Interviewer: What is the target, and where does the binder sit?

Designer: It is a sorbose subfamily IIB component of the PTS, a bacterial sugar uptake system, from the Terrabacteria group. The site is a helical stretch and nearby loops, mixing leucines with positively charged side chains.

Interviewer: The target's sequence is: MVKLMRIDERLIHGQVAFAWTNSLSADCILVVNDAVAKDKLRATSLKLAAPAEVKFVVKSVSDAITALNGHKTDKYKLFILVDNTKDALALVSAVEEVNHVNLGNMKVKEGTKVLTNSIAVTEDDINNIKEMVAKGAEVECRAVPTDKKVMAETFV

The starting design, a helical minibinder of 69 residues, is: SMSRRQRRRLRELMEVAREENPELYRLFAMVVKNNGNFSGFTDDDMRRLGRYAEQYPEIFRAFFRLLFA

The predicted pose of the binder on its target:
């Protein structure tokens, strides 16, 4: 069962991995990223940042869609991590069960609009968020689970 | 001081680094040998380390977190 998909440009880091894993009661973390899926050193570095008691898996976007639609992850309380809105939209579009999206950590860069202290978005990000909402996904903003949930559509 | 668990995890990271990126492994191994400082690094070593830190920040966070746990 997919518990949540979080967008975080750092993917997994310290307190965030622990706090969200506990809040969701997750027993499996799935990192979906094409670059990380082919880079064993990056994947190992992320694994070592994850809670030791939780299953850790990295997949490309296409392999993640296949696994989720093939129901190979149904036995897990699954926490999904991506680092961009394009991959988030790809999962929302291809996998009906991926319908709760957390905007968690998206850094200020040239051309971004700041939505919250932890979330800045480009025009492409805004379009991807609108499309996820149009497809029926809940898209919300929280840096940590105890923050007040604010729906992303209020900003875009 | 590093716990047994932290030493095992650092060894795991270093073994993967040796296999996947021998240049980065060499730089990390020098840091370990020098107790976490950059004594003996050439200017070129420092430039390469800087480029890797920009390209792979998560690897550097993991390495130094494990080394100085």
């Amino acid at each position: 069962m997919v518990k949540l998909m979080r967008i975080d440009e750092r993917l997994i880091h310290g307190q965030v991995a622990f706090a969200w894993t506990n809040s969701l009661s997750a027993d499996c973390i799935l990192v979906v990223n094409d670059a990380v899926a082919k880079d064993k050193l990056r994947a190992t570095s992320l694994k070592l940042a994850a809670p030791a008691e939780v299953k850790f898996v990295v997949k490309s976007v296409s392999d993640a869609i296949t696994a989720l639609n093939g129901h190979k992850t149904d036995k897990y309380k699954l926490f999904i991590l991506v680092d961009n809105t394009k991959d988030a939209l790809a999962l929302v579009s291809a996998v009906e069960e991926v319908n709760h999206v957390n905007l968690g950590n998206m850094k200020v860069k040239e051309g971004t609009k700041v939505l919250t202290n932890s979330i800045a978005v480009t025009e492409d990000d805004i379009n991807n968020i609108k499309e996820m909402v149009a497809k029926g996904a809940e898209v919300e903003c929280r840096a940590v689970p105890t923050d007040k949930k604010v729906m992303a559509e209020t900003f875009v | 001081s590093m716990s047994r668990r932290q030493r095992r995890r650092l060894r795991e990271l270093m073994e993967v680094a040796r296999e996947e990126n021998p240049e980065l492994y060499r730089l990390f191994a020098m840091v370990v040998k020098n107790n976490g400082n950059f004594s003996g690094f050439t200017d070129d070593d420092m430039r390469r380390l800087g480029r890797y830190a920009e390209q792979y920040p998560e690897i550097f966070r993991a390495f130094f977190r494990l080394l100085f746990a």

What do the comparisons rest on?

Designer: All structures and outcomes here are computed predictions, not laboratory measurements. Each candidate is made from the running best and compared with it.

Interviewer: What does Q55E do in the binder's third helix?

Designer: Predicted affinity is about unchanged, so the starting design stays. Neither glutamine nor glutamate keeps a contact with the target, though binder E12 now touches target T44.

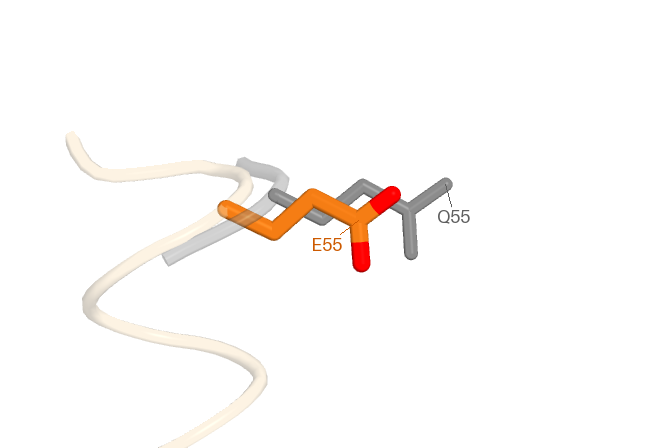
Q55E, with no target residue near enough to draw; close-ups show the old side chain gray, the new one orange and target residues blue. Only one of the repeated predictions is pictured each time, with dashes for its possible hydrogen bonds; the text goes by what most predictions agree on, which may be fewer bonds.

Interviewer: And I59M, in the fourth helix?

Designer: It is predicted to weaken binding. Isoleucine rests against target L41 and R42. Methionine keeps L41 and adds a backbone hydrogen bond to target S45, but leaves R42. Binder Y56 gains packing while A17 and E58 lose some, suggesting that the longer chain unsettles the fit.

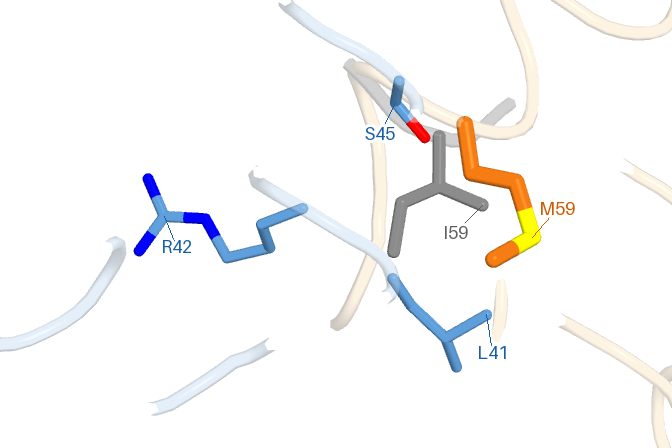
I59M with target L41, R42 and S45.

Interviewer: How does R65Y fare, further along that helix?

Designer: It is inferior by the score. Arginine donates a hydrogen bond to the backbone of target L48, whereas tyrosine finds no lasting partner, which probably explains the cost.

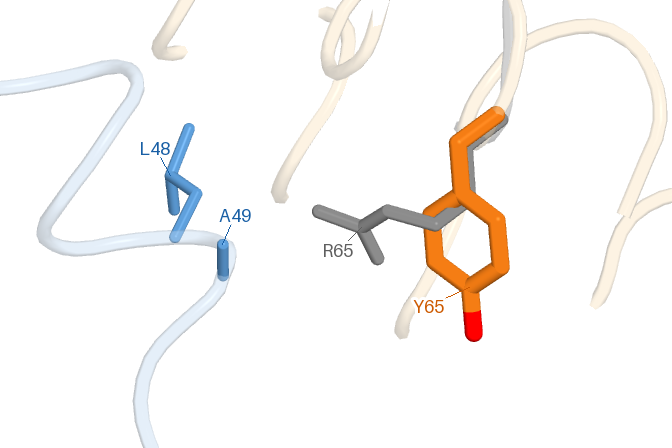
R65Y with target L48 and A49.

Interviewer: What about I59R?

Designer: Predicted affinity decreases sharply, and the binder has no reliable placement. Where isoleucine meets target L41 and R42, arginine would bring a long, positive side chain, plausibly causing both crowding and repulsion.

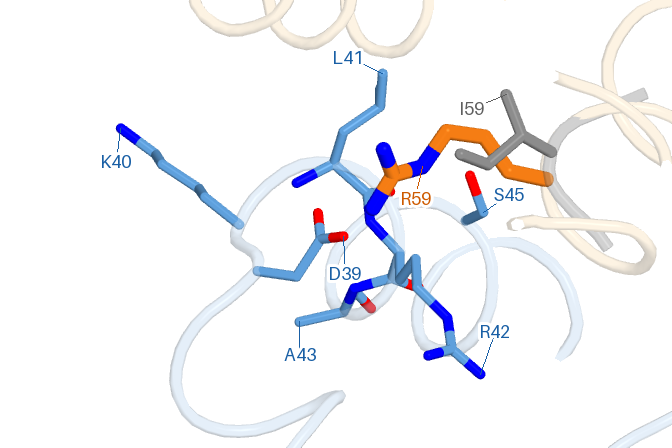
I59R laid onto the earlier pose, with target D39 through A43 and S45.

Interviewer: In the first helix, what comes of V16Y?

Designer: This candidate is expected to be a far weaker binder. Valine nestles among target K40, L41 and T44. A tyrosine ring may be too large for that space, though its pose is too uncertain to tell.

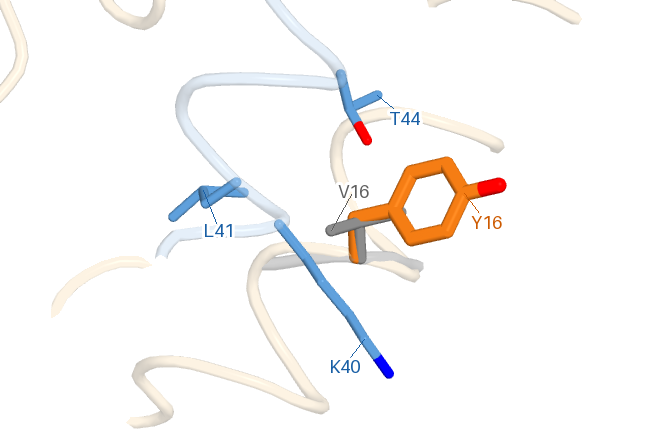
V16Y with target K40, L41 and T44.

Interviewer: And the charge reversal E58K, in the fourth helix?

Designer: The modelled interaction gets much weaker, with no dependable pose. Glutamate lies against target R42 and forms a salt bridge with it. Lysine would presumably turn that attraction into repulsion.

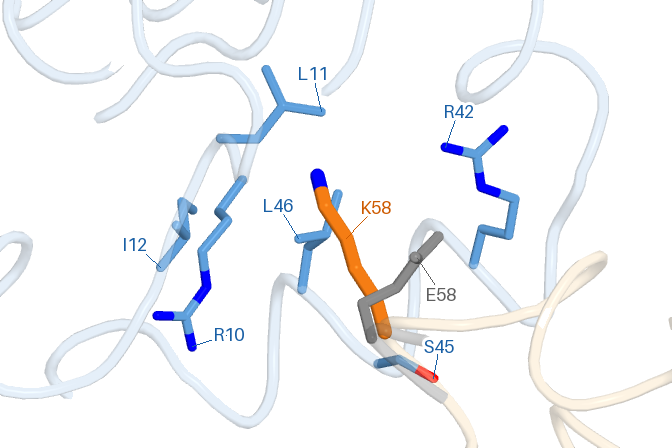
E58K laid onto the earlier pose, with target residues including R10, R42, S45 and L46.

Interviewer: What about an uncharged replacement there, E58Y?

Designer: It is far inferior by the score, and its placement is also unsettled. Since both replacements remove the negative charge facing target R42, the salt bridge itself probably matters.

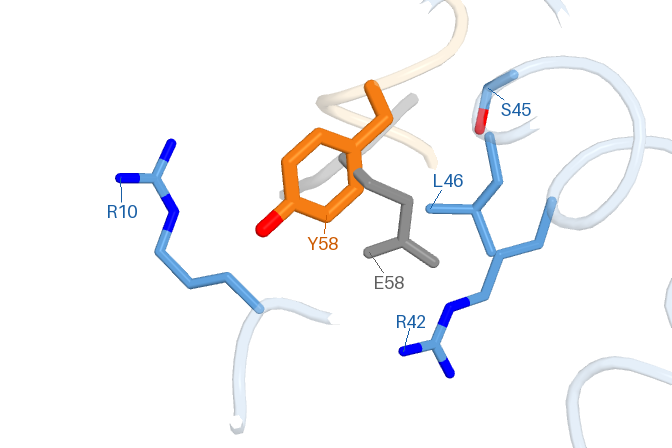
E58Y with target R10, R42, S45 and L46.

Interviewer: What does E19R do in the first helix?

Designer: Predicted affinity decreases. Glutamate pairs with target K40, while arginine holds no contact. A positive side chain likely suits that lysine's surroundings poorly.

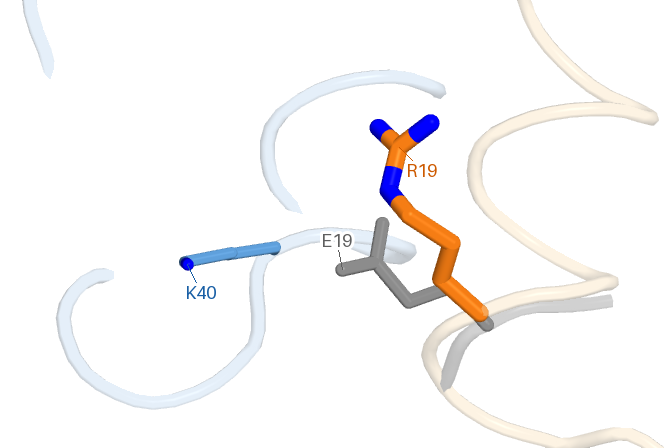
E19R with target K40.

Interviewer: And E12A, on the same helix?

Designer: The modelled interaction gets weaker. Alanine gives up the salt bridge to target K47 and makes nothing in its place. Packing also disappears between binder V16 and target T44, and between binder E58 and target R42, so the cost may extend beyond the bridge.

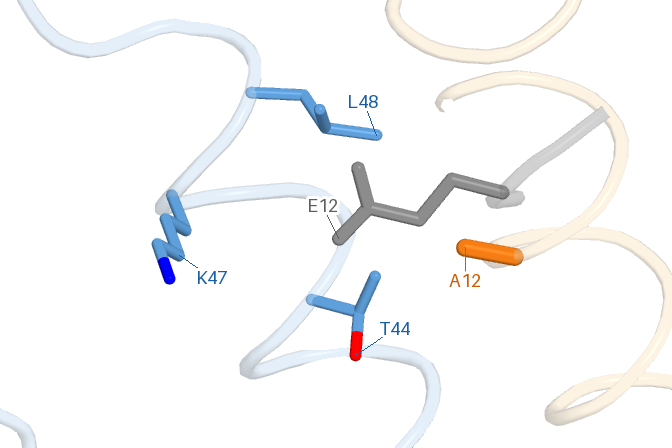
E12A with target T44, K47 and L48.

Interviewer: Next door, how does L13R compare?

Designer: It is predicted to weaken binding greatly, leaving the pose in doubt. Leucine makes a nonpolar contact with target L48, and partly burying a charge there would probably be costly.

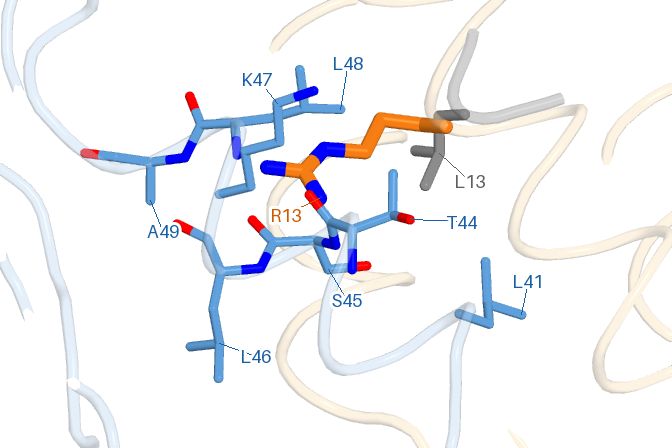
L13R laid onto the earlier pose, with target L41 and T44 through A49.

Interviewer: What happens with E20L, also in the first helix?

Designer: Predicted affinity decreases steeply, and no trustworthy pose emerges. Glutamate lies against target K40 without a salt bridge. Its charge may still help, but the contacts don't explain so large a drop.

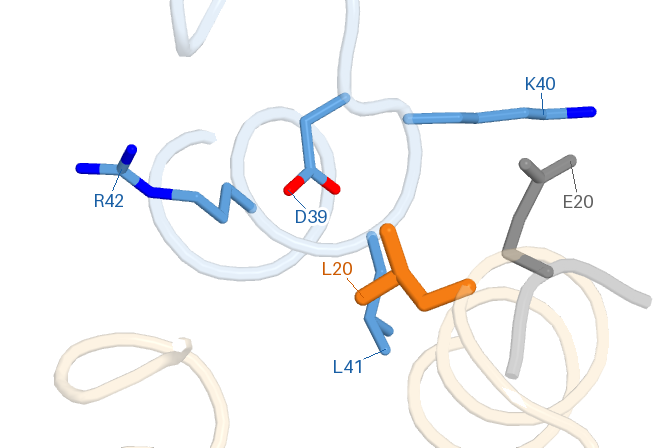
E20L laid onto the earlier pose, with target D39, K40, L41 and R42.

Interviewer: And R9K, earlier in that helix?

Designer: It is superior by the score and replaces the starting design as the running best. Lysine stays against target L48 but loses arginine's hydrogen bond to its backbone. Binder E12 gains contact with target T44, yet that also happens with Q55E and R65Y, so the reason for the gain is unclear.

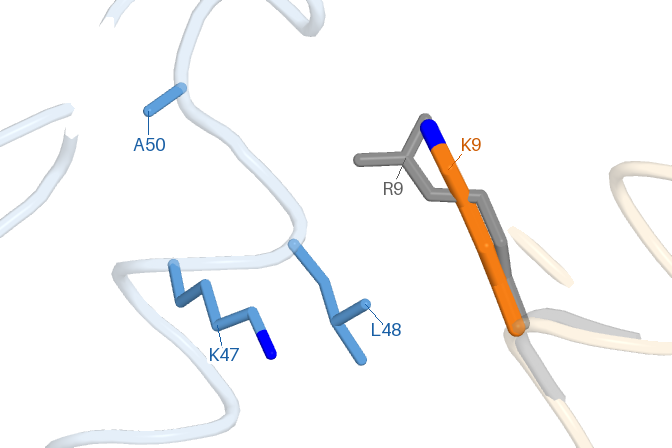
R9K with target K47, L48 and A50.

Interviewer: With R9K in place, what does L13F do?

Designer: It is about level by the score, so leucine stays. Here leucine touches target S45 and L48, and phenylalanine touches L41 and L48. Binder L66 reaches target L48, but binder K9 loses that contact, E12 loses target T44 and K47, and binder E20 nears the like-charged target D39. Gains and losses may cancel.

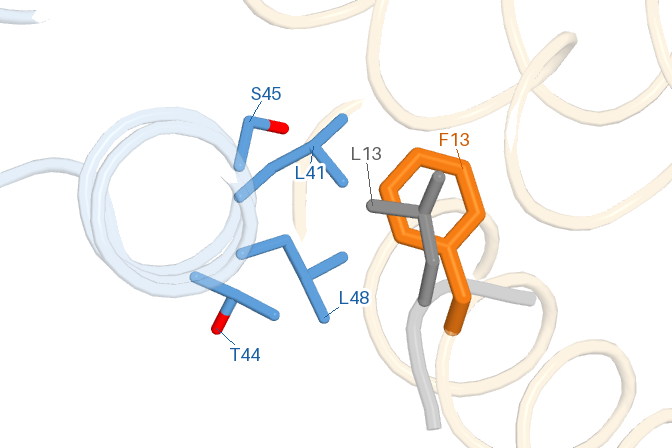
L13F with target L41, T44, S45 and L48.

Interviewer: What about I59V in the fourth helix?

Designer: Predicted affinity increases, and valine is carried forward. It keeps isoleucine's contacts with target L41 and R42 and adds S45. Set beside methionine and arginine, this suggests that a short, branched side chain lets the helix sit more snugly.

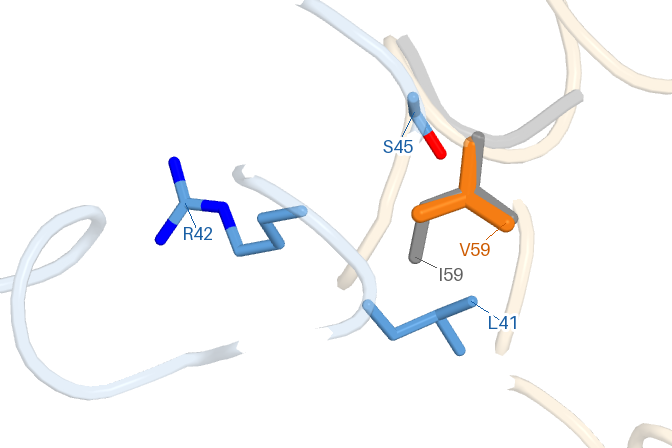
I59V with target L41, R42 and S45.

Interviewer: How does the combination Q55E/Y56M/A62F/L67I fare?

Designer: It is expected to be a stronger binder and becomes the running best. In the fourth helix, binder A62 touches target S45, whereas F62 covers the nonpolar L48 and A49. In a binder loop, M56 keeps tyrosine's contact with target R42. Binder E55 comes near the like-charged target D39, and position 67 has no lasting contact before or after.

Elsewhere, binder K9 gains a hydrogen bond to the backbone of target L48, and binder E12 settles against that leucine. Binder L13 trades target L48 for L41, and binder E19 loses its salt bridge. The added nonpolar coverage may help, but no single replacement can take the credit.

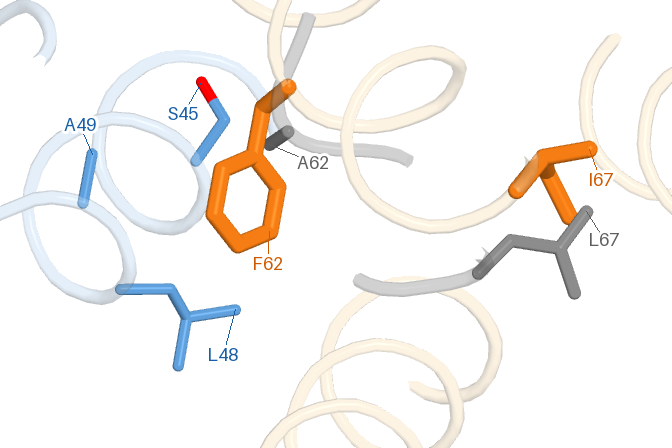
A62F and L67I with target S45, L48 and A49.

Interviewer: What does R61F do in the fourth helix?

Designer: It is predicted to weaken binding, so arginine stays. Despite their like charges, binder R61 lies along target R10 and hydrogen bonds to its backbone. Phenylalanine keeps only the packing, suggesting that the bond outweighs the repulsion.

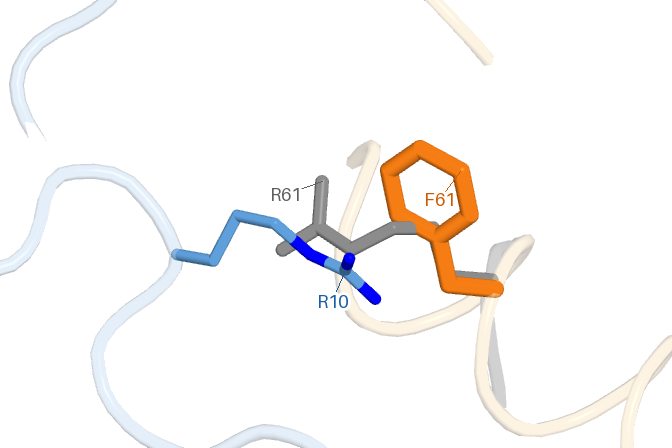
R61F with target R10.

Interviewer: And its neighbour, F62I?

Designer: The modelled interaction is about as strong, and phenylalanine is retained. Isoleucine also covers target L48 and A49 and adds S45, while binder E12 and L13 shift their contacts. An aromatic ring seems unnecessary here.

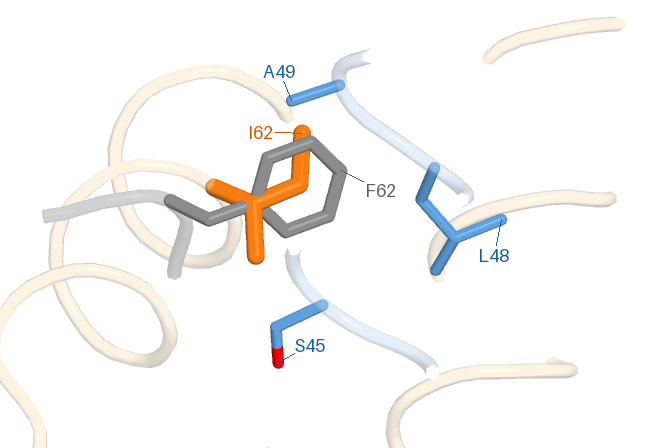
F62I with target S45, L48 and A49.

Interviewer: Which design is best overall?

Designer: The one carrying R9K/Q55E/Y56M/I59V/A62F/L67I. It is expected to be a far stronger binder than the start, and its interface is predicted with confidence.

Its sequence is: SMSRRQRRKLRELMEVAREENPELYRLFAMVVKNNGNFSGFTDDDMRRLGRYAEEMPEVFRFFFRLIFA

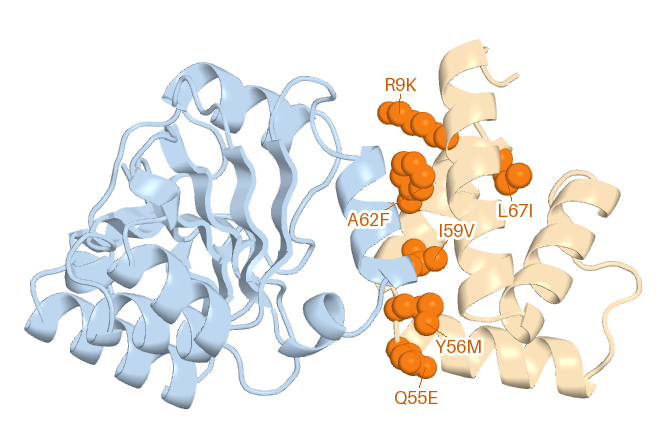
The whole final complex, with the target pale blue, the binder pale orange and side chains that differ from the start as orange spheres.

Interviewer: What does this target want from a binder?

Designer: The predictions favor a nonpolar face, built from the binder's first and fourth helices, over target L41, S45, L48 and A49. On the binder, that means compact valines at 16 and 59, leucine or phenylalanine at 13, and phenylalanine or isoleucine at 62.

Around that face, they favor binder E58 paired with target R42, binder E20 beside target K40, and binder K9 and R61 reaching the backbones of target L48 and R10, respectively. Glutamate is also preferred to the replacements tried at binder 12 and 19, although neither keeps its salt bridge in the final design.

On the binder, they argue against positive charge at 13, 19, 58 or 59, long or bulky side chains at 16 or 59, and trading the charged side chains at 20, 58, 61 or 65 for nonpolar or aromatic ones.